# Editing a minibinder against ribosomal protein L7/L12

The target was the bacterial 50S ribosomal protein L7/L12.

Target sequence: MADEAQKSETVEVPEKFKALVEQIEKLTALELSDNVELTAAGANKISVIKIVREVTQKGLKEAKDMVDGAPKVVKEGATKEEADELKKKLEEAGAQVTLK

Starting binder: SERARRMRKLRIMKKYLRMLREELVKHGGEEADIDDVDAMLNLVELAEDIDAGAAIVESARELFLQLAKELADKYGKEHPRIKELYEEAKRELQ

Folding the sequences together gives this model.
Amino acid sequence: MADEAQKSETVEVPEKFKALVEQIEKLTALELSDNVELTAAGANKISVIKIVREVTQKGLKEAKDMVDGAPKVVKEGATKEEADELKKKLEEAGAQVTLK
Amino acid sequence: SERARRMRKLRIMKKYLRMLREELVKHGGEEADIDDVDAMLNLVELAEDIDAGAAIVESARELFLQLAKELADKYGKEHPRIKELYEEAKRELQ
Repeated sequence: MADEAQKSETVEVPEKFKALVEQIEKLTALELSDNVELTAAGANKISVIKIVREVTQKGLKEAKDMVDGAPKVVKEGATKEEADELKKKLEEAGAQVTLK
Repeated sequence: SERARRMRKLRIMKKYLRMLREELVKHGGEEADIDDVDAMLNLVELAEDIDAGAAIVESARELFLQLAKELADKYGKEHPRIKELYEEAKRELQ
């Protein structure tokens, strides 16, 4: 329930911990990205379709339809590392990407 | 010339996509696989229509060969012609 971005840090150490937990919660809420949205495919749509097909595990037609339908969320529930890596791949292919 | 080579690659992809589609229809291939072949054909035709540069044509070649290999792996034991088409296309697109 209160486990959004951090490992287990919740039970044994009461007062010193409260202020730190609050700061972590603020930073975590602002810094986490769980969704990767393709906002535009760019000049090399075929390369973007290839990446989307890999990430979504969909068929080629479905991946093409997602790319043609941008803006479109192409990955939900990503960790920050996963989202950053996918964003980098898509941008290297020429796409525009938003982490939400 | 460089442009002629790019356009030749697109023509080769179209040729084999049409042949793969024909084999899938003939042998009752899954609709999703036929749809994928049609989607790839549309992308190749678009690349041809816009006189696509080397990077886009290379992306098309990679995606086409990936799709053709998947079809060969899925259908090739029962229908050897599908695997043959993949191998021929791979040789022509080197």

All structures and changes in binding described here were predicted by computation, not measured.

## Q66E

Q66, on the binder's third helix, made a hydrogen bond to target R53. The edit was predicted to stabilize the complex.

E66 lay against target K50 and formed salt bridges with both K50 and R53. Glutamate is nearly the size of glutamine but negatively charged, and pairing with two positive side chains probably outweighed repulsion from nearby target E54. This variant became the reference, the best design so far and the basis for further edits.

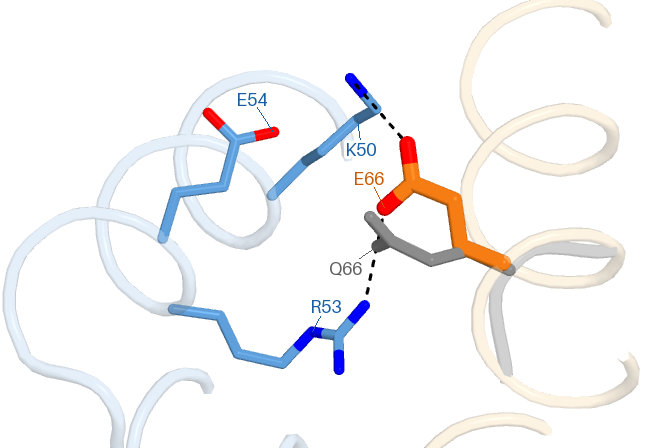
Q66E beside target K50, R53 and E54, with the old side chain in gray, the new one in orange and target residues in blue. Here and below, any dashes link polar atoms that lie close in one sampled model; the discussion ignores those that don't recur across predictions.

## A39Y+E66A+E70I

A39, on the binder's second helix, rested against target K61. E66 bridged to target K50 and R53, and E70, a turn along the third helix, also paired with R53. With these edits, the binder's predicted hold on the target loosened greatly.

No reliable bound arrangement emerged. Lost charge pairing and crowding by the tyrosine were both plausible causes, but could not be separated. The reference was kept.

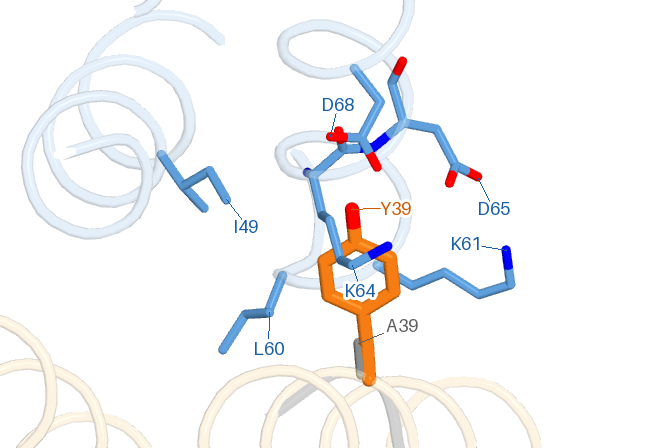
A39Y, overlaid on the reference pose, near target I49, L60, K61 and K64.

## N42H+A47L

Both positions lay on the binder's second helix, where N42 grazed target K64 and A47 had no lasting contact. Following the edits, predicted binding was sharply reduced.

The model could not place the binder with confidence. The sparse original contacts did not explain so large a loss, and both edits were dropped.

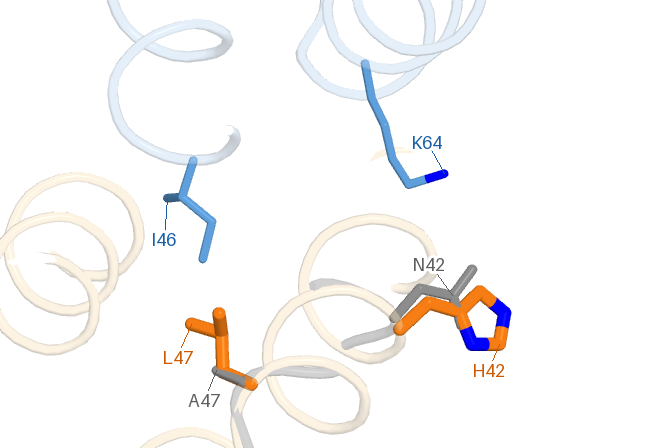
N42H+A47L, overlaid on the reference pose, with target I46 and K64.

## D35H+E66Q

Binder D35 lay against target K61, while E66 paired with target K50 and R53. For this variant, the model expected binding to fall steeply.

Its position on the target was uncertain. Two negative charges had been removed from a lysine-rich site. Since the starting design had bound in the model with Q66, D35H probably added to the damage, though it was not tested alone. The reference stayed.

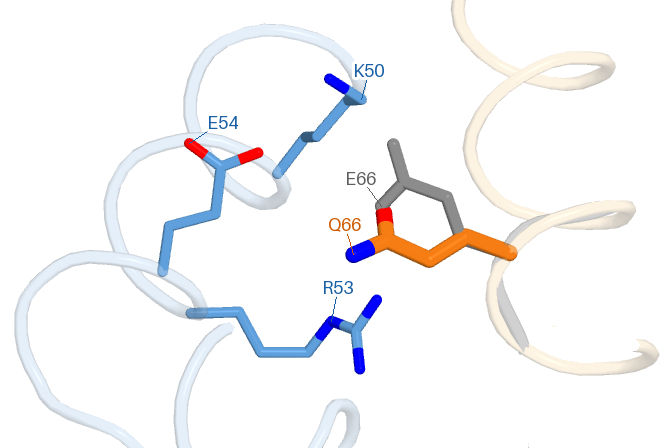
E66Q, overlaid on the reference pose, with target K50, R53 and E54.

## D35Q+L63W+E66N

Binder D35 touched target K61, and E66 held its salt bridges to target K50 and R53. L63, on the third helix, nestled against target I46, K50 and L60. The edited binder ended up binding far worse in the prediction.

No dependable complex was found. Tryptophan may have been too large for the leucine's space, but two acids were neutralized at the same time. None of the edits was retained.

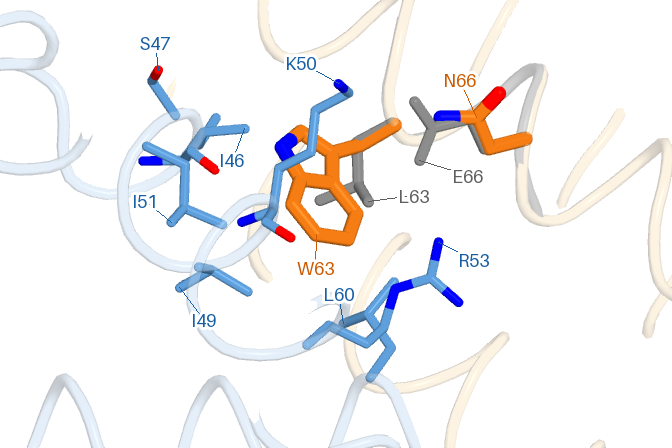
L63W+E66N, overlaid on the reference pose, with target residues including I46, K50, R53 and L60.

## L46M+A47L+I56Q

On the binder's second helix, L46 brushed target K45 and A47 made no regular contact. I56, on the third helix, leaned on target N44. The predicted outcome was a more stable complex.

L47 now reached target I46, M46 lightly touched target K45 and I46, and Q56 stayed against target N44. Binder S59 exchanged its packing against target S47 for a hydrogen bond to it. The added hydrophobic contact and a polar partner for the asparagine could each have helped. A47L was evidently acceptable here, which cast suspicion on N42H in the earlier pair. This variant became the reference.

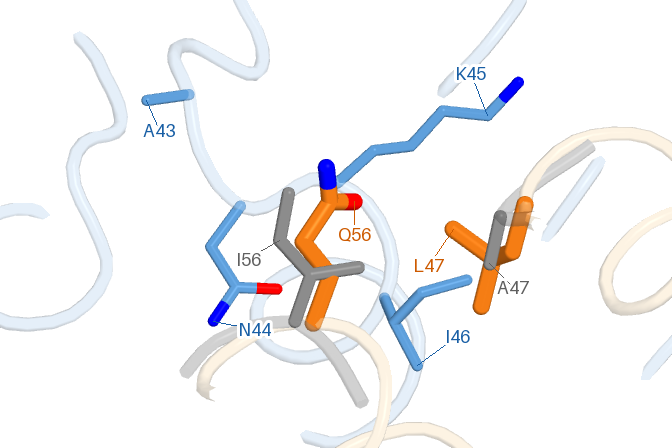
I56Q+A47L beside target A43, N44, K45 and I46.

## E22A

E22 sat on the binder's first helix, with no sustained contact with the target. With E22A, the modelled hold on the target was essentially unchanged.

Alanine made no contact either, consistent with a position outside the interface. The edit was not carried forward.

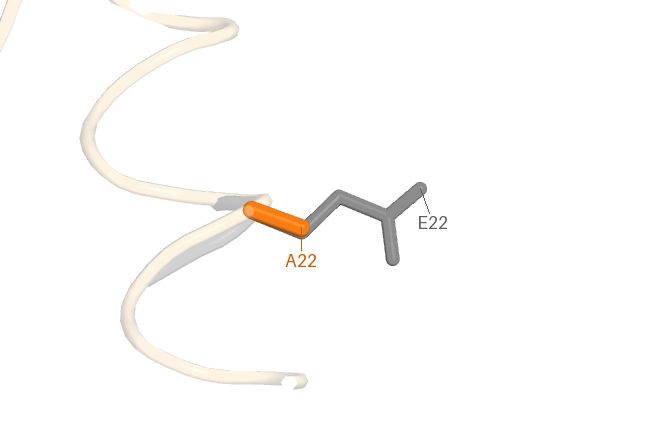
E22A, with no target residue close enough to be drawn.

## M46P+D49E

Binder M46 skimmed target K45 and I46, and nearby D49 had no consistent partner on the target. Following these edits, predicted binding was enhanced.

Neither new residue kept in contact with the target. Binder S59 returned to packing against target S47 in place of the hydrogen bond, and Q56 no longer rested on target N44. These contacts did not explain the gain. Proline often bends or interrupts a helix, so a small change in the binder's shape was one possibility. Both edits entered the reference.

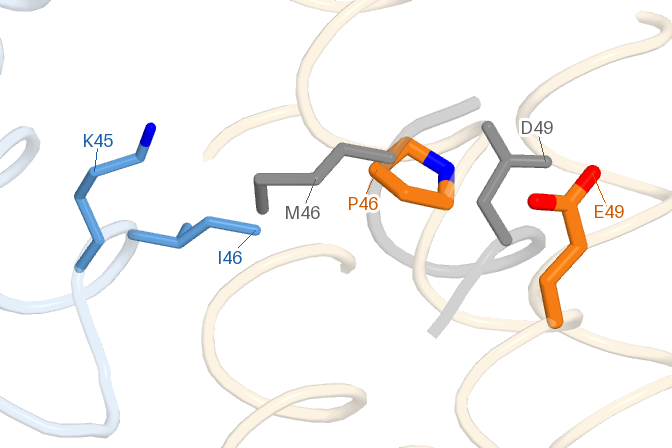
M46P+D49E near target K45 and I46.

## A55G+E66W+E70I

On the binder's third helix, A55 just reached target N44, E66 paired with target K50 and R53, and E70 paired with R53. For these edits, the model expected binding to fall.

G55 remained in slight contact with target N44, W66 lay against target R53, and I70 lost touch with the target. Binder S59 switched its hydrogen bond from target N44 to S47. The aromatic contact probably could not replace the salt bridges, and glycine may also have weakened the helix. The reference was unchanged.

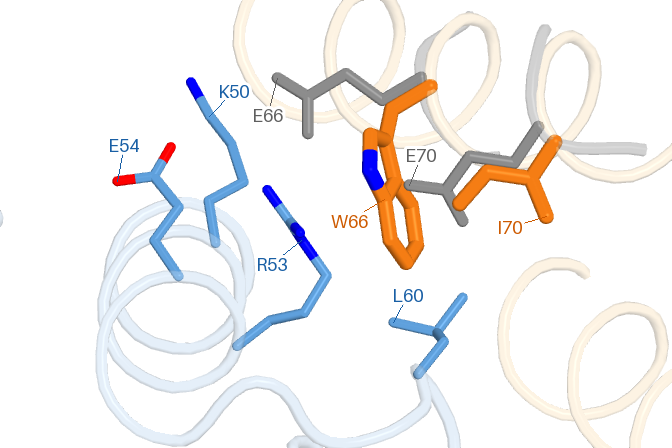
E66W+E70I with target K50, R53, E54 and L60.

## A39V+L43H

On the binder's second helix, A39 touched target K61, and L43 sat against target I46, I49 and K64. The binder carrying both edits was predicted to bind much worse.

V39 reached target L60, K61 and K64, while H43 kept target I46 and K64 but lost I49. A polar ring likely suited this hydrophobic patch poorly, and the valine's wider contacts may have reflected crowding. Both edits were discarded.

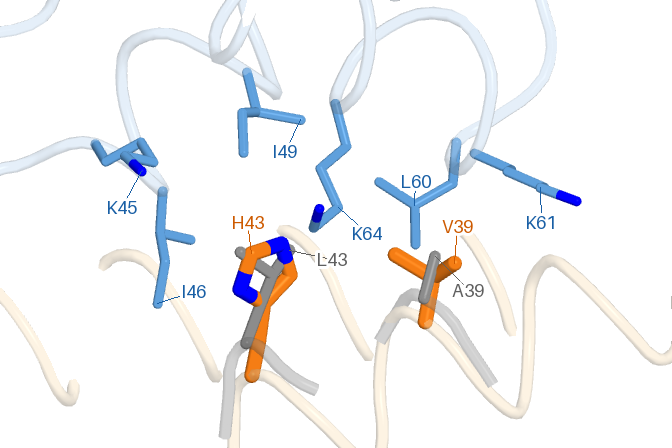
L43H+A39V with target K45, I46, I49, L60, K61 and K64.

## D36W+A39Y

Binder D36, on the second helix, lay against target G59 and L60 and hydrogen-bonded to the backbone of target L60 and K61. A39 touched K61. The edits were predicted to destabilize the complex severely.

The binder found no convincing placement. An aspartate can accept hydrogen bonds from exposed backbone NH groups at the start of a helix, which tryptophan cannot do. Two large rings may also have obstructed this close approach. The reference stood.

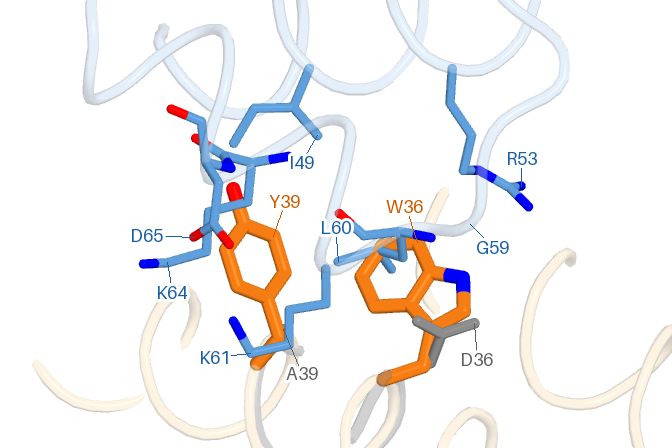
D36W+A39Y, overlaid on the reference pose, with target residues including G59, L60, K61 and K64.

## D36I+A39V+L67F

Binder D36 bonded to the backbone of target L60 and K61, A39 rested on K61, and L67, on the third helix, only brushed L60. With these edits, the predicted grip loosened markedly.

I36 touched target L60 without the hydrogen bonds, V39 touched L60 and K61, and F67 made no persistent contact. Binder D35 also lost target K61, and E66 lost its bridge to target K50. Removing the backbone bonds may have shifted the whole interface, although the other edits could have contributed. The variant was set aside.

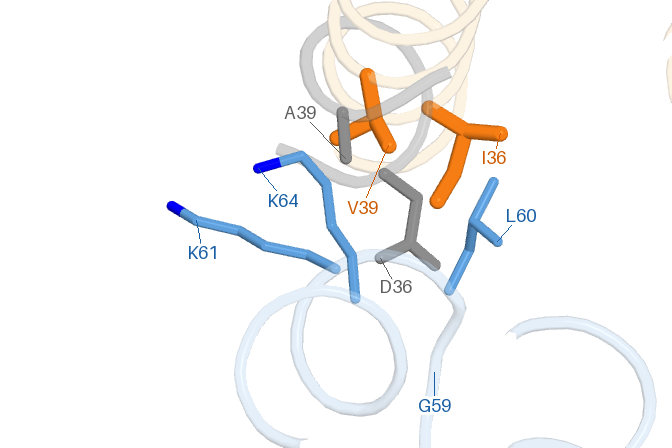
D36I+A39V with target G59, L60, K61 and K64.

## E66Y

Binder E66 formed salt bridges with target K50 and R53, close to target E54. Following E66Y, predicted binding was reduced.

Y66 lay along target R53 and hydrogen-bonded to it, but did not engage K50, and binder E70 lost its bridge to R53. As with glutamine, a neutral hydrogen bond appeared to be worth less here than a charge serving both basic residues. E66 was kept.

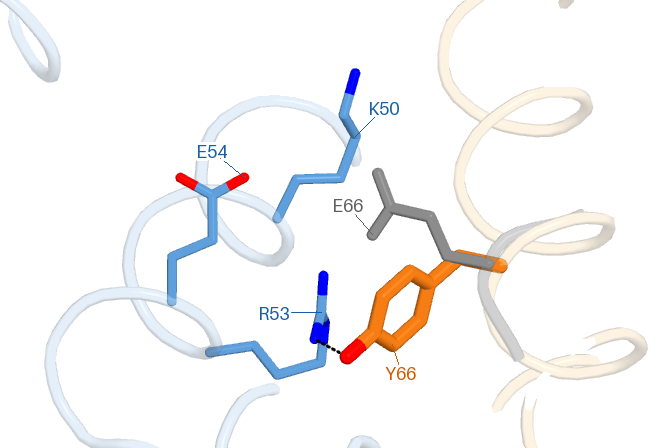
E66Y with target K50, R53 and E54.

## A39F+L67S+E70Q

Binder A39 sat against target K61, L67 had a marginal contact with target L60, and E70 paired with target R53. For this combination, the model expected binding to drop heavily.

The bound geometry could not be established. Another ring at position 39 fitted the idea of limited room there, though serine could also have weakened the binder's own packing. The reference was retained.

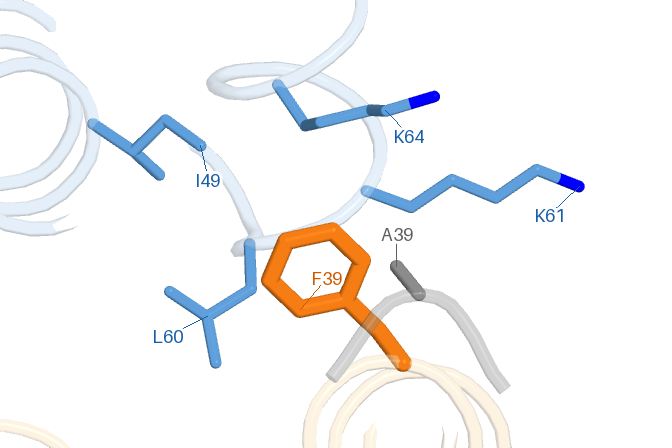
A39F with target I49, L60, K61 and K64.

## E70L

Binder E70 made a salt bridge with target R53. With leucine in its place, the binder was predicted to bind about as well as before.

L70 only grazed target R53. The bridge therefore seemed dispensable, perhaps because E66 already paired with that arginine. This also made position 70 a less likely cause of the earlier losses. The edit was not adopted.

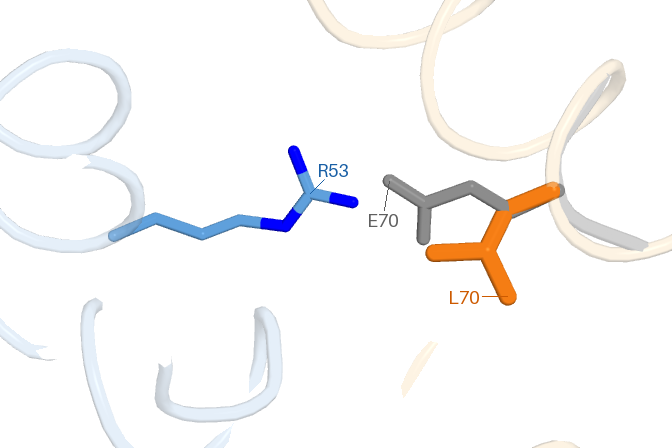
E70L beside target R53.

## L43W+E70W

Binder L43 contacted target I46, I49 and K64, and E70 paired with target R53. The computed outcome was a strongly destabilized complex.

No trustworthy binding arrangement remained. Since position 70 had tolerated losing its charge, excess bulk at position 43 was the likelier cause, though neither tryptophan was tested alone. The reference stayed.

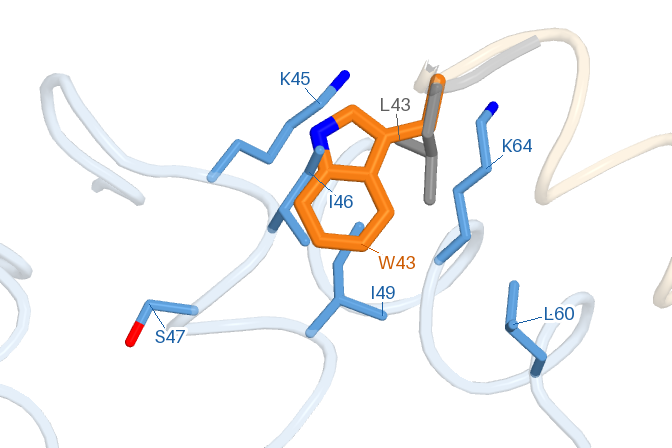
L43W, overlaid on the reference pose, with target residues including I46, I49, L60 and K64.

## M40K+E62D+L67F

M40, on the binder's second helix, lay against target L60. On the third helix, E62 touched target K50 and L67 skimmed L60. With these edits, the modelled hold weakened drastically.

The model did not settle on a complex. Lysine would have put a positive charge against a leucine in an already basic site, but the shorter acid or the larger ring could also have mattered. The edits were rejected.

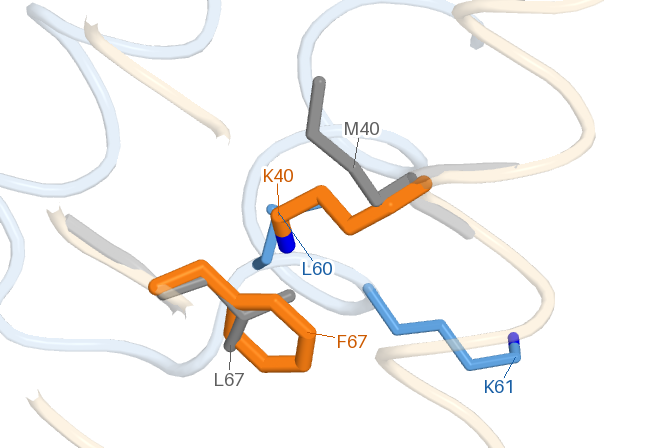
M40K+L67F, overlaid on the reference pose, with target L60 and K61.

## The final design

The best design was the reference established by M46P+D49E. Relative to the start, it carried L46P+A47L+D49E+I56Q+Q66E.

Final binder: SERARRMRKLRIMKKYLRMLREELVKHGGEEADIDDVDAMLNLVEPLEEIDAGAAQVESARELFLELAKELADKYGKEHPRIKELYEEAKRELQ

It was predicted to bind far better than the starting design, with a confidently modelled interface in which binder Q56 hydrogen-bonded to the backbone of target A43.

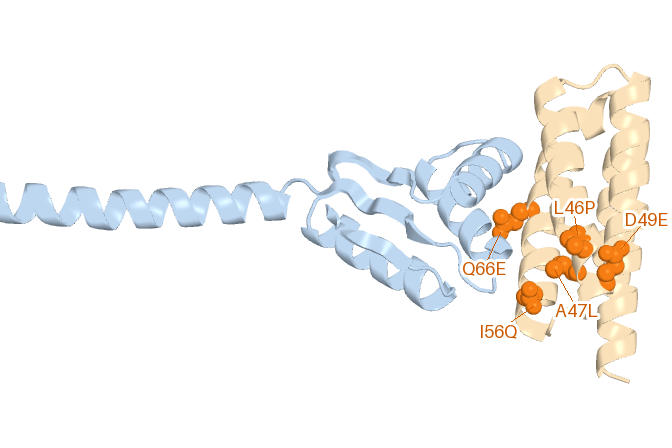
The whole final complex, with the target in pale blue, the binder in pale orange and side chains that differ from the start as orange spheres.

## What the target wants from a binder

The predictions favored a hydrophobic center flanked by acids, presented by the binder's second and third helices. Binder M40, L43, L47 and L63 covered target I46, I49 and L60 with medium-sized nonpolar side chains. Variants that put charge, polarity or tryptophan at position 40, 43 or 63 fared badly, always alongside other edits.

The clearest preference was for glutamate at binder position 66, pairing with target K50 and R53. It outperformed both glutamine and tyrosine in single edits, whereas the charge at position 70 was optional. On the other flank, the predictions favored keeping D36 against the backbone of target L60 and K61, with D35 and a small A39 beside K61. Every variant that enlarged position 39 did far worse, though none isolated that edit. Polar Q56 and S59 supplied hydrogen bonds to the target's loop at A43 and N44, and E62 lay against target K50.

Overall, the predictions argued against neutralizing positions 35, 36 and 66, and against large aromatic side chains where the two proteins already fitted closely.